Scientist: How does a binder grip a β-sheet surface where greasy side chains lie among charged ones? That is the problem this site on archease, from a candidate division NC10 bacterium, poses for an 83-residue minibinder.

The target sequence is MTVEISATGDTLPEAFVRIALALFATAVDPDTVEDADVREVRAHGSGAPALLRAWLQECLYVHEVEGFTCRGIEMVVFDAAPGAGGEKMRLHAILAGEEIDPARHRVRPIRNVLTADLVHDPAGPGPVSVRATLDV

The starting binder is FKAKGLYRMVKRIVYRYSGEEREKVLKELKEVYEKMEAVKRMIEETGDYVLRDYLVDVFSALTSEMVRKNRPFLPRARAKAAQ

Computed backbone of the complex, before any changes:
Amino acid sequence: MTVEISATGDTLPEAFVRIALALFATAVDPDTVEDADVREVRAHGSGAPALLRAWLQECLYVHEVEGFTCRGIEMVVFDAAPGAGGEKMRLHAILAGEEIDPARHRVRPIRNVLTADLVHDPAGPGPVSVRATLDV
Amino acid sequence: FKAKGLYRMVKRIVYRYSGEEREKVLKELKEVYEKMEAVKRMIEETGDYVLRDYLVDVFSALTSEMVRKNRPFLPRARAKAAQ
């Protein structure tokens, strides 16, 4: 089964934060999640679409493999530099939440991140939209 | 570069736990935060892109250091915070 998620932010890092929070919200109700623990995520990519895919795949790894669920994200580093094949981008984020507790959390599994892209035609400064599809 | 947001996030988590070690951790977090703000200013001021790339690595290492300062308390103290 596939589910689409999307987010808009005033900046690209904000959009990345919001869509990742949407990913975690498909699995666990964020109102049941406490700020008890943190996890680090790092990702890199050649250009923003590749970075977005890597970002969401790392978030899924933290959720599925480390058994962690998230209600807040601080995008501490979000940086771009010119590179031979296009922009070389990297991020370092801290996820705030807790280890999944079956007594308090109802988990809807996420099997994979299938697609992740920027919405077409954002050309200048201003709102940025991103979208992804999940296999659930 | 979000040093202040990170500091607030981590500080909030540490305040959920009590104990004599909490004050030591909070002091250490503040020291790391101050270093992160200094490195952020250097990143903003430098015109040398090689040095800038190194400073971004330093900022990222300080991010990990701030997270590591909490690590001894987070898993074990969580049950006490729920009380």

Colleague: It has to cover the hydrocarbon while finding partners for the charges. At the start, binder helices 1 and 3 cover target Val76 and Ile94, with salt bridges around them. Every structure and outcome here comes from computation rather than measurement.

Scientist: The first step mutates the binder with K2D and S60T. Could that weaken the interaction?

Colleague: Yes, weaker binding is predicted. Binder Asp2 keeps the backbone hydrogen bond to target Val76, but trades lysine's packing for a like charge beside target Glu74. Binder Thr60 rests on target Ile94 instead of bonding to His92, and the binder shifts. Neither mutation can be blamed alone.

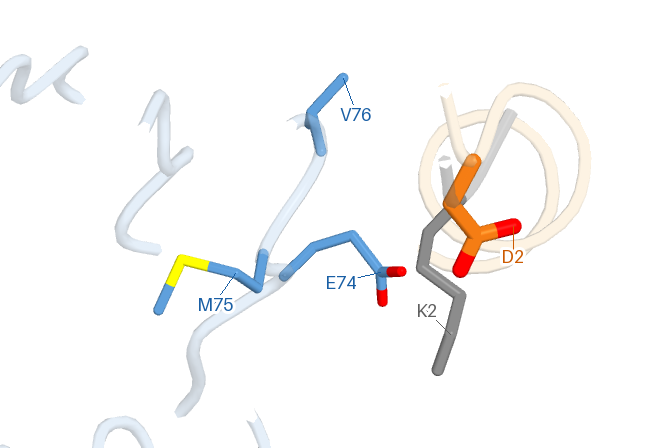
K2D beside target Glu74, Met75 and Val76, with the old side chain gray, the new one orange and target residues blue. The close-ups each come from a single predicted structure, whose polar contacts are dashed; the description keeps to bonds found in a majority of the models.

Scientist: Does V67H improve on the starting design?

Colleague: No, predicted binding declines. The helix 3 valine touches target Glu40 and Ile94. Histidine keeps only Ile94, and binder Leu6 loses its hydrophobic contacts as the pose moves. A larger, polar ring seems to fit poorly.

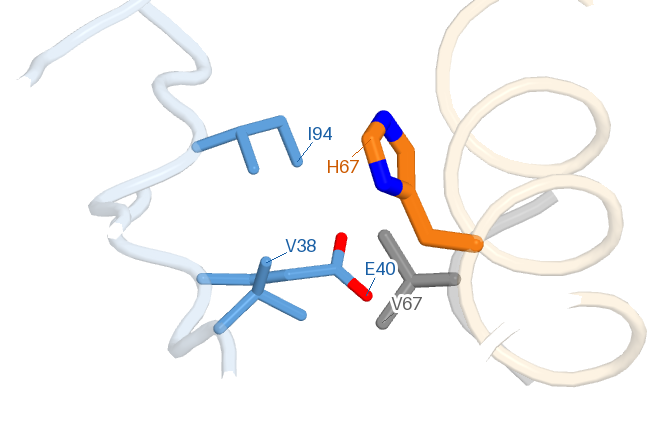
V67H with target Val38, Glu40 and Ile94.

Scientist: Do M36Y and S64R bring stronger binding?

Colleague: No, modelled binding weakens greatly. Binder Met36, in helix 2, only grazes target Val76, while binder Ser64 hydrogen-bonds to target Glu40 and Arg42. An arginine might repel Arg42, but the variant has no reliable placement to show it.

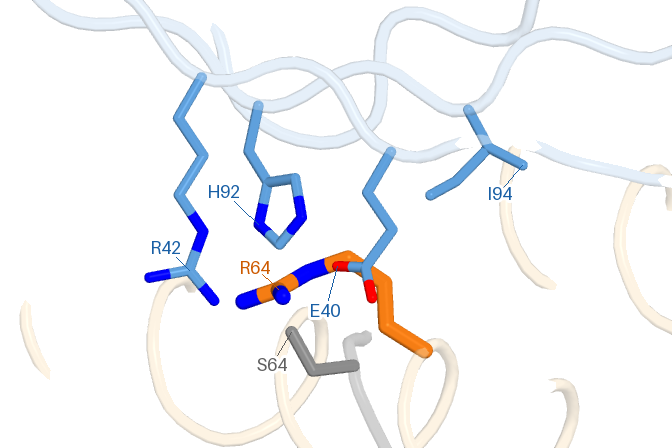
S64R laid onto the earlier pose, near target Glu40 and Arg42.

Scientist: Could S60Q with T63Y weaken the interaction?

Colleague: Yes, a large loss is expected, and the pose becomes uncertain. Binder Ser60 bonds to target His92, and binder Thr63 nestles against target Val76, His92 and Ile94. Tyrosine may be too big for that space.

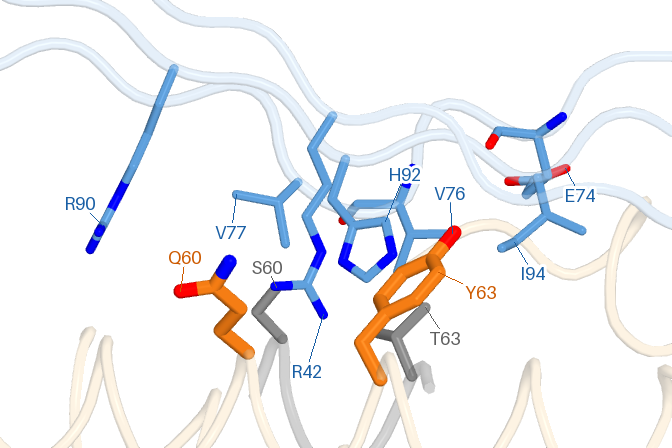
T63Y and S60Q laid onto the earlier pose, near target Val76, His92 and Ile94.

Scientist: Is binding improved with D57Y?

Colleague: No, it is predicted to fall sharply, with no dependable pose. Tyrosine cannot reproduce the salt bridge from binder Asp57 to target Arg90, which seems to anchor helix 3 in this design.

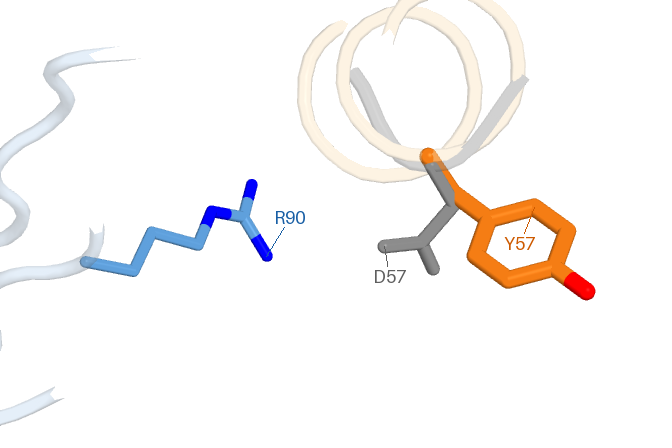
D57Y with target Arg90.

Scientist: Do R52I and R78M strengthen binding?

Colleague: No, computed binding is far weaker, and the placement is unclear. Methionine removes a like charge near target Arg104, but isoleucine removes binder Arg52's salt bridge to target Asp79. That loss may outweigh any relief.

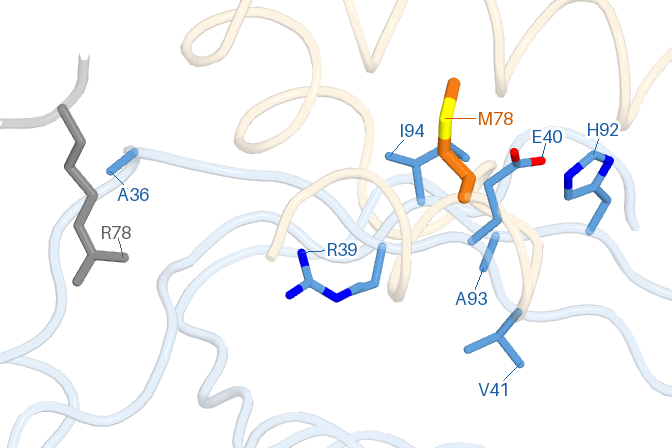
R78M laid onto the earlier pose, near target Arg39, Glu40 and Val41.

Scientist: Could V67W weaken the interaction?

Colleague: Yes, that is the prediction. Tryptophan keeps target Ile94 and exchanges Glu40 for Val38, but contacts elsewhere go, including binder Phe59 on target Val76. Its bulk may disturb the wider fit.

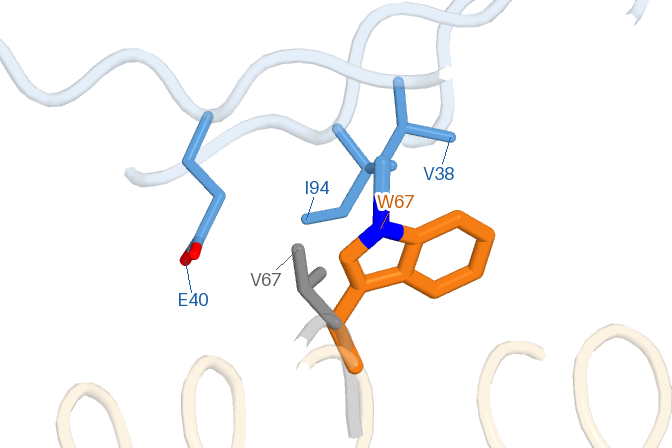
V67W with target Val38, Glu40 and Ile94.

Scientist: Does the version with I13R and M36W bind better?

Colleague: No, it is predicted to bind far worse. Binder Ile13, in helix 1, lies against target Ala36, and binder Met36 is at the fringe. Both replacements are larger, but without a trustworthy pose, crowding is only a guess.

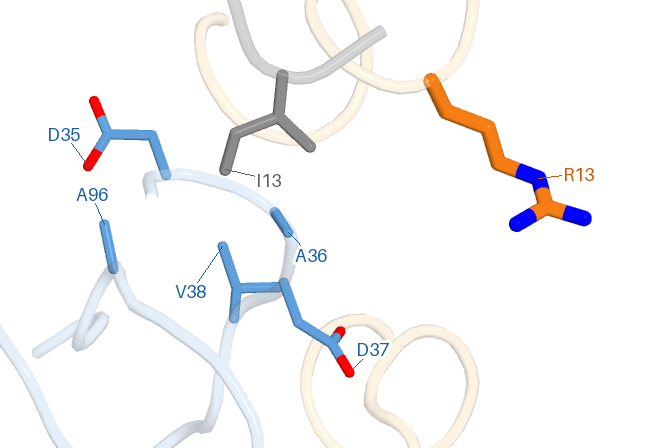
I13R laid onto the earlier pose, near target Asp35, Ala36 and Asp37.

Scientist: Does D57T bring stronger binding?

Colleague: No, modelled binding weakens. The salt bridge to target Arg90 becomes a hydrogen bond, the pose shifts, and binder Lys2 loses its backbone bond to target Val76. A neutral partner seems an incomplete substitute here.

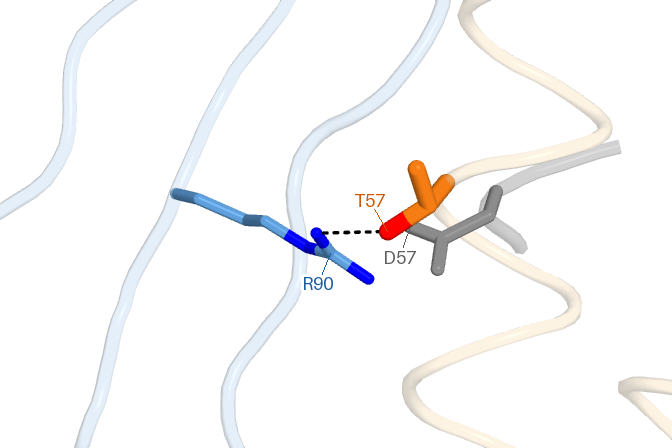
D57T with target Arg90.

Scientist: Could K2D with S60Q weaken the interaction?

Colleague: Unlikely; it is predicted to strengthen it, and both mutations carry forward. Binder Gln60 hydrogen-bonds to target Arg90 and His92 and lies against the latter, where serine bonds only to His92. Binder Tyr49 and Arg52 also gain contact with the target's Pro82 loop. Since the earlier pairing of K2D with threonine loses, glutamine's reach probably makes the difference.

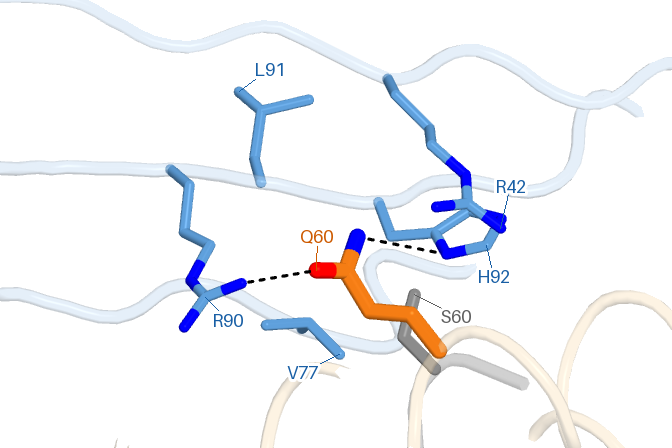
S60Q with target Arg90 and His92.

Scientist: Compared with this best design so far, do G5E and A61T improve binding?

Colleague: No, predicted binding declines. Where glycine hardly meets target Glu74, binder Glu5 presses a like charge against it, plausibly causing repulsion. Binder Thr61 adds only a glancing touch on target Arg42, and some contacts with the target's Pro82 loop disappear.

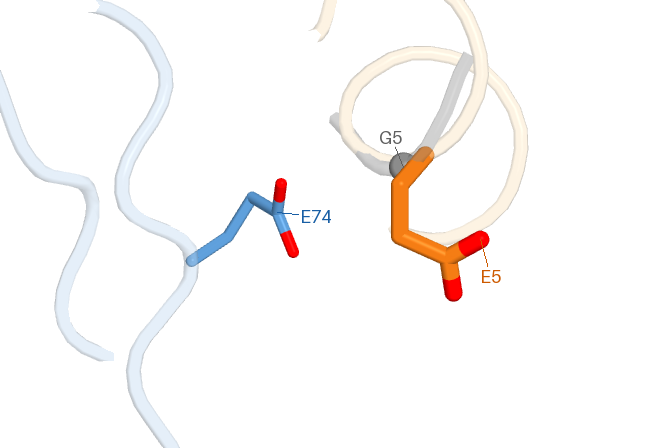
G5E with target Glu74.

Scientist: Do D2L and Q60V give stronger binding?

Colleague: No, it is expected to be much weaker, with no credible pose. Valine cannot make glutamine's hydrogen bonds to target Arg90 and His92, though leucine in the binder's opening loop may also contribute.

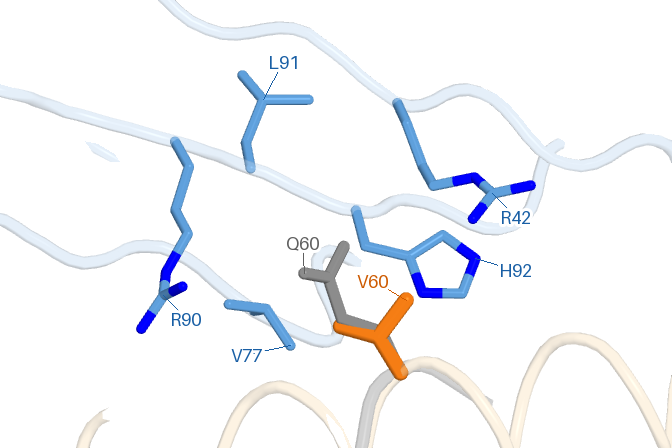
Q60V with target Arg90 and His92.

Scientist: Could F59L weaken the interaction?

Colleague: Unlikely; predicted binding stays similar. Leucine in helix 3 keeps target Val77 but loses Val76, so the full ring appears dispensable. With no gain, phenylalanine stays.

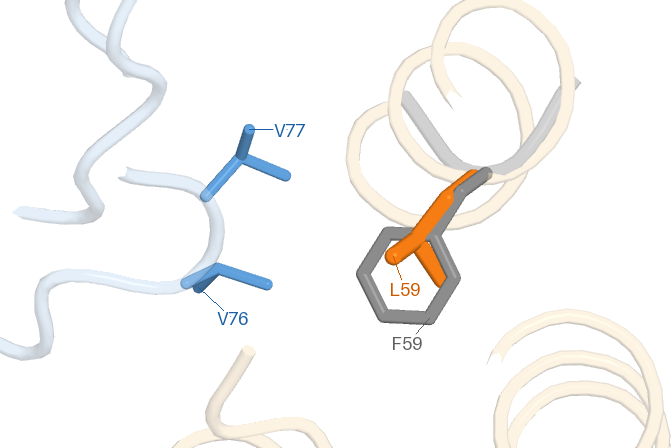
F59L with target Val76 and Val77.

Scientist: Do I13L and Q60T improve binding?

Colleague: No, computed binding drops steeply. Binder Leu13 settles on target Asp35, which isoleucine only brushes. Binder Thr60 touches target His92 without glutamine's hydrogen bonds, and binder Asp53 loses its backbone bond to target Arg90. Threonine may be too short for this network.

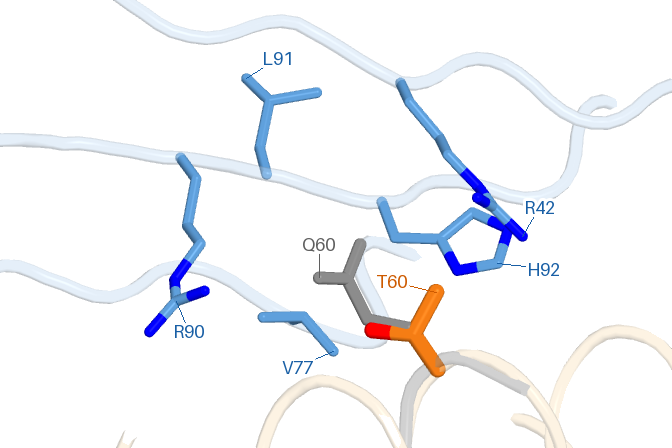
Q60T with target Arg90 and His92.

Scientist: Does R76F bring stronger binding?

Colleague: No, modelled binding matches the best design so far, so arginine stays. In helix 4 it bridges to target Glu99 but also sits near target Arg39. Phenylalanine makes no lasting contact, so the lost attraction and repulsion may cancel.

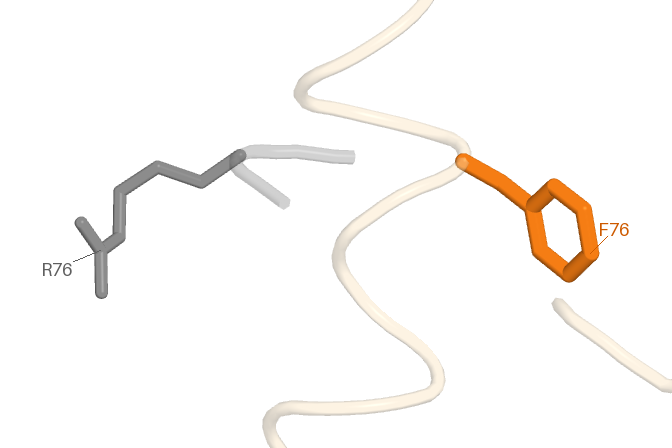
R76F, with the old binder laid onto the new pose and no target residue close enough to draw.

Scientist: Could D2G with P75K weaken the interaction?

Colleague: Unlikely; stronger binding is predicted, and both are kept. Binder Gly2 preserves the backbone bond to target Val76 without a negative charge beside target Glu74. Binder Lys75 gives up proline's faint touch on target Ala36. Charge relief is plausible, though neither mutation is isolated.

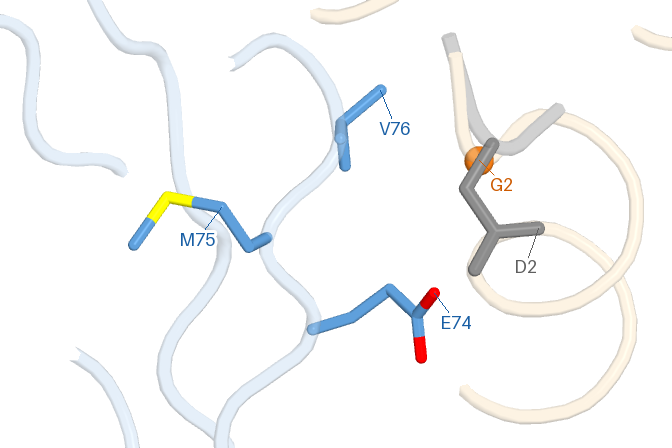
D2G with target Glu74, Met75 and Val76.

Scientist: Is binding improved with V56I?

Colleague: No, predicted binding is on a par, so valine stays. Isoleucine in helix 3 keeps target Arg90 and also reaches Asp79, but extra hydrocarbon against a charged residue may offer little.

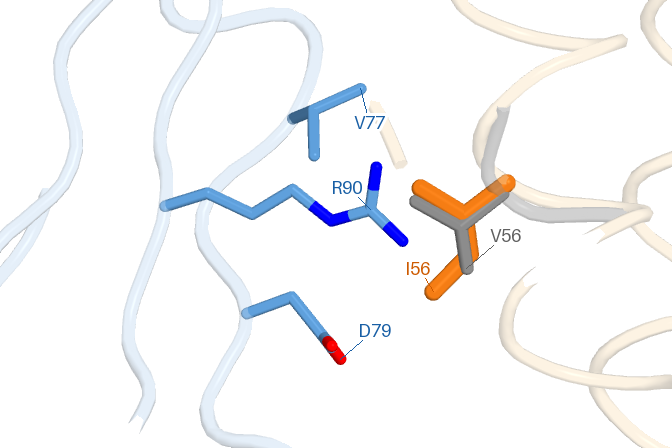
V56I with target Val77, Asp79 and Arg90.

Scientist: Do L6F and D57W strengthen binding?

Colleague: No, computed binding is about equal, and neither is kept. Binder Phe6 covers target Val76 and Ile94 as leucine does, while binder Trp57 abandons the salt bridge to target Arg90. The contacts don't explain why that is tolerated now; phenylalanine or the mutations already kept might compensate.

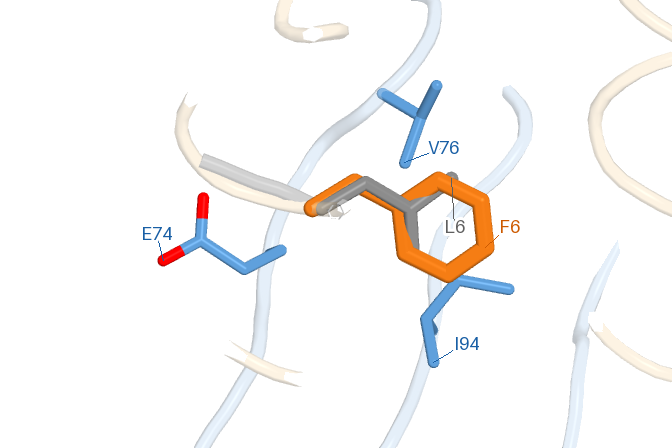
L6F with target Glu74, Val76 and Ile94.

Scientist: Could N70H weaken the interaction?

Colleague: Unlikely; it is predicted to strengthen it, and it is kept. The binder's loop asparagine has no stable contact, whereas histidine skims target Val38, and binder Val67 moves from target Ile94 to Val38. Local repacking may help, but such light contacts explain little.

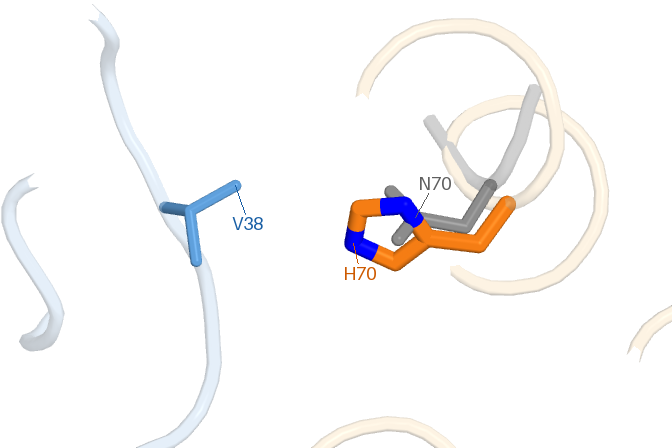
N70H with target Val38.

Scientist: Which design is best overall?

Colleague: The one carrying K2G, S60Q, N70H and P75K, predicted to bind far better than the start, with a confidently modelled interface.

Its sequence is FGAKGLYRMVKRIVYRYSGEEREKVLKELKEVYEKMEAVKRMIEETGDYVLRDYLVDVFQALTSEMVRKHRPFLKRARAKAAQ

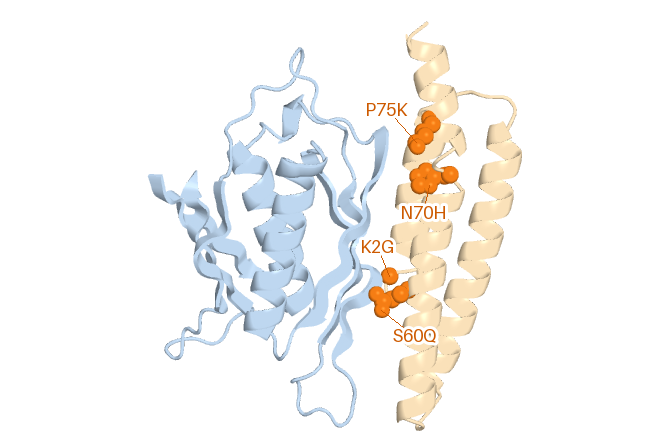
The final complex, target pale blue and binder pale orange, with side chains that differ from the start as orange spheres.

Scientist: So what does this target want from a binder?

Colleague: The predictions favor a close-fitting center, with binder Leu6, Met9, Phe59 and Thr63 covering the target patch around Val76, Val77 and Ile94. Polar partners surround it: binder Gln60 for target Arg90 and His92, binder Ser64 for target Glu40 and Arg42, and binder Asp53 and Asp57 for target Arg90, although Asp57 is not always required. Binder Arg12, Arg16 and Arg52 pair with target acids.

At the edges, they favor a backbone bond from binder position 2 to target Val76, for which glycine suffices, a compact valine at binder position 67 and histidine at 70. They disfavor rings at 67. More tentatively, since those mutations come in pairs, they disfavor acids facing target Glu74, short branched side chains at binder position 60, and bulk at 63 or 64.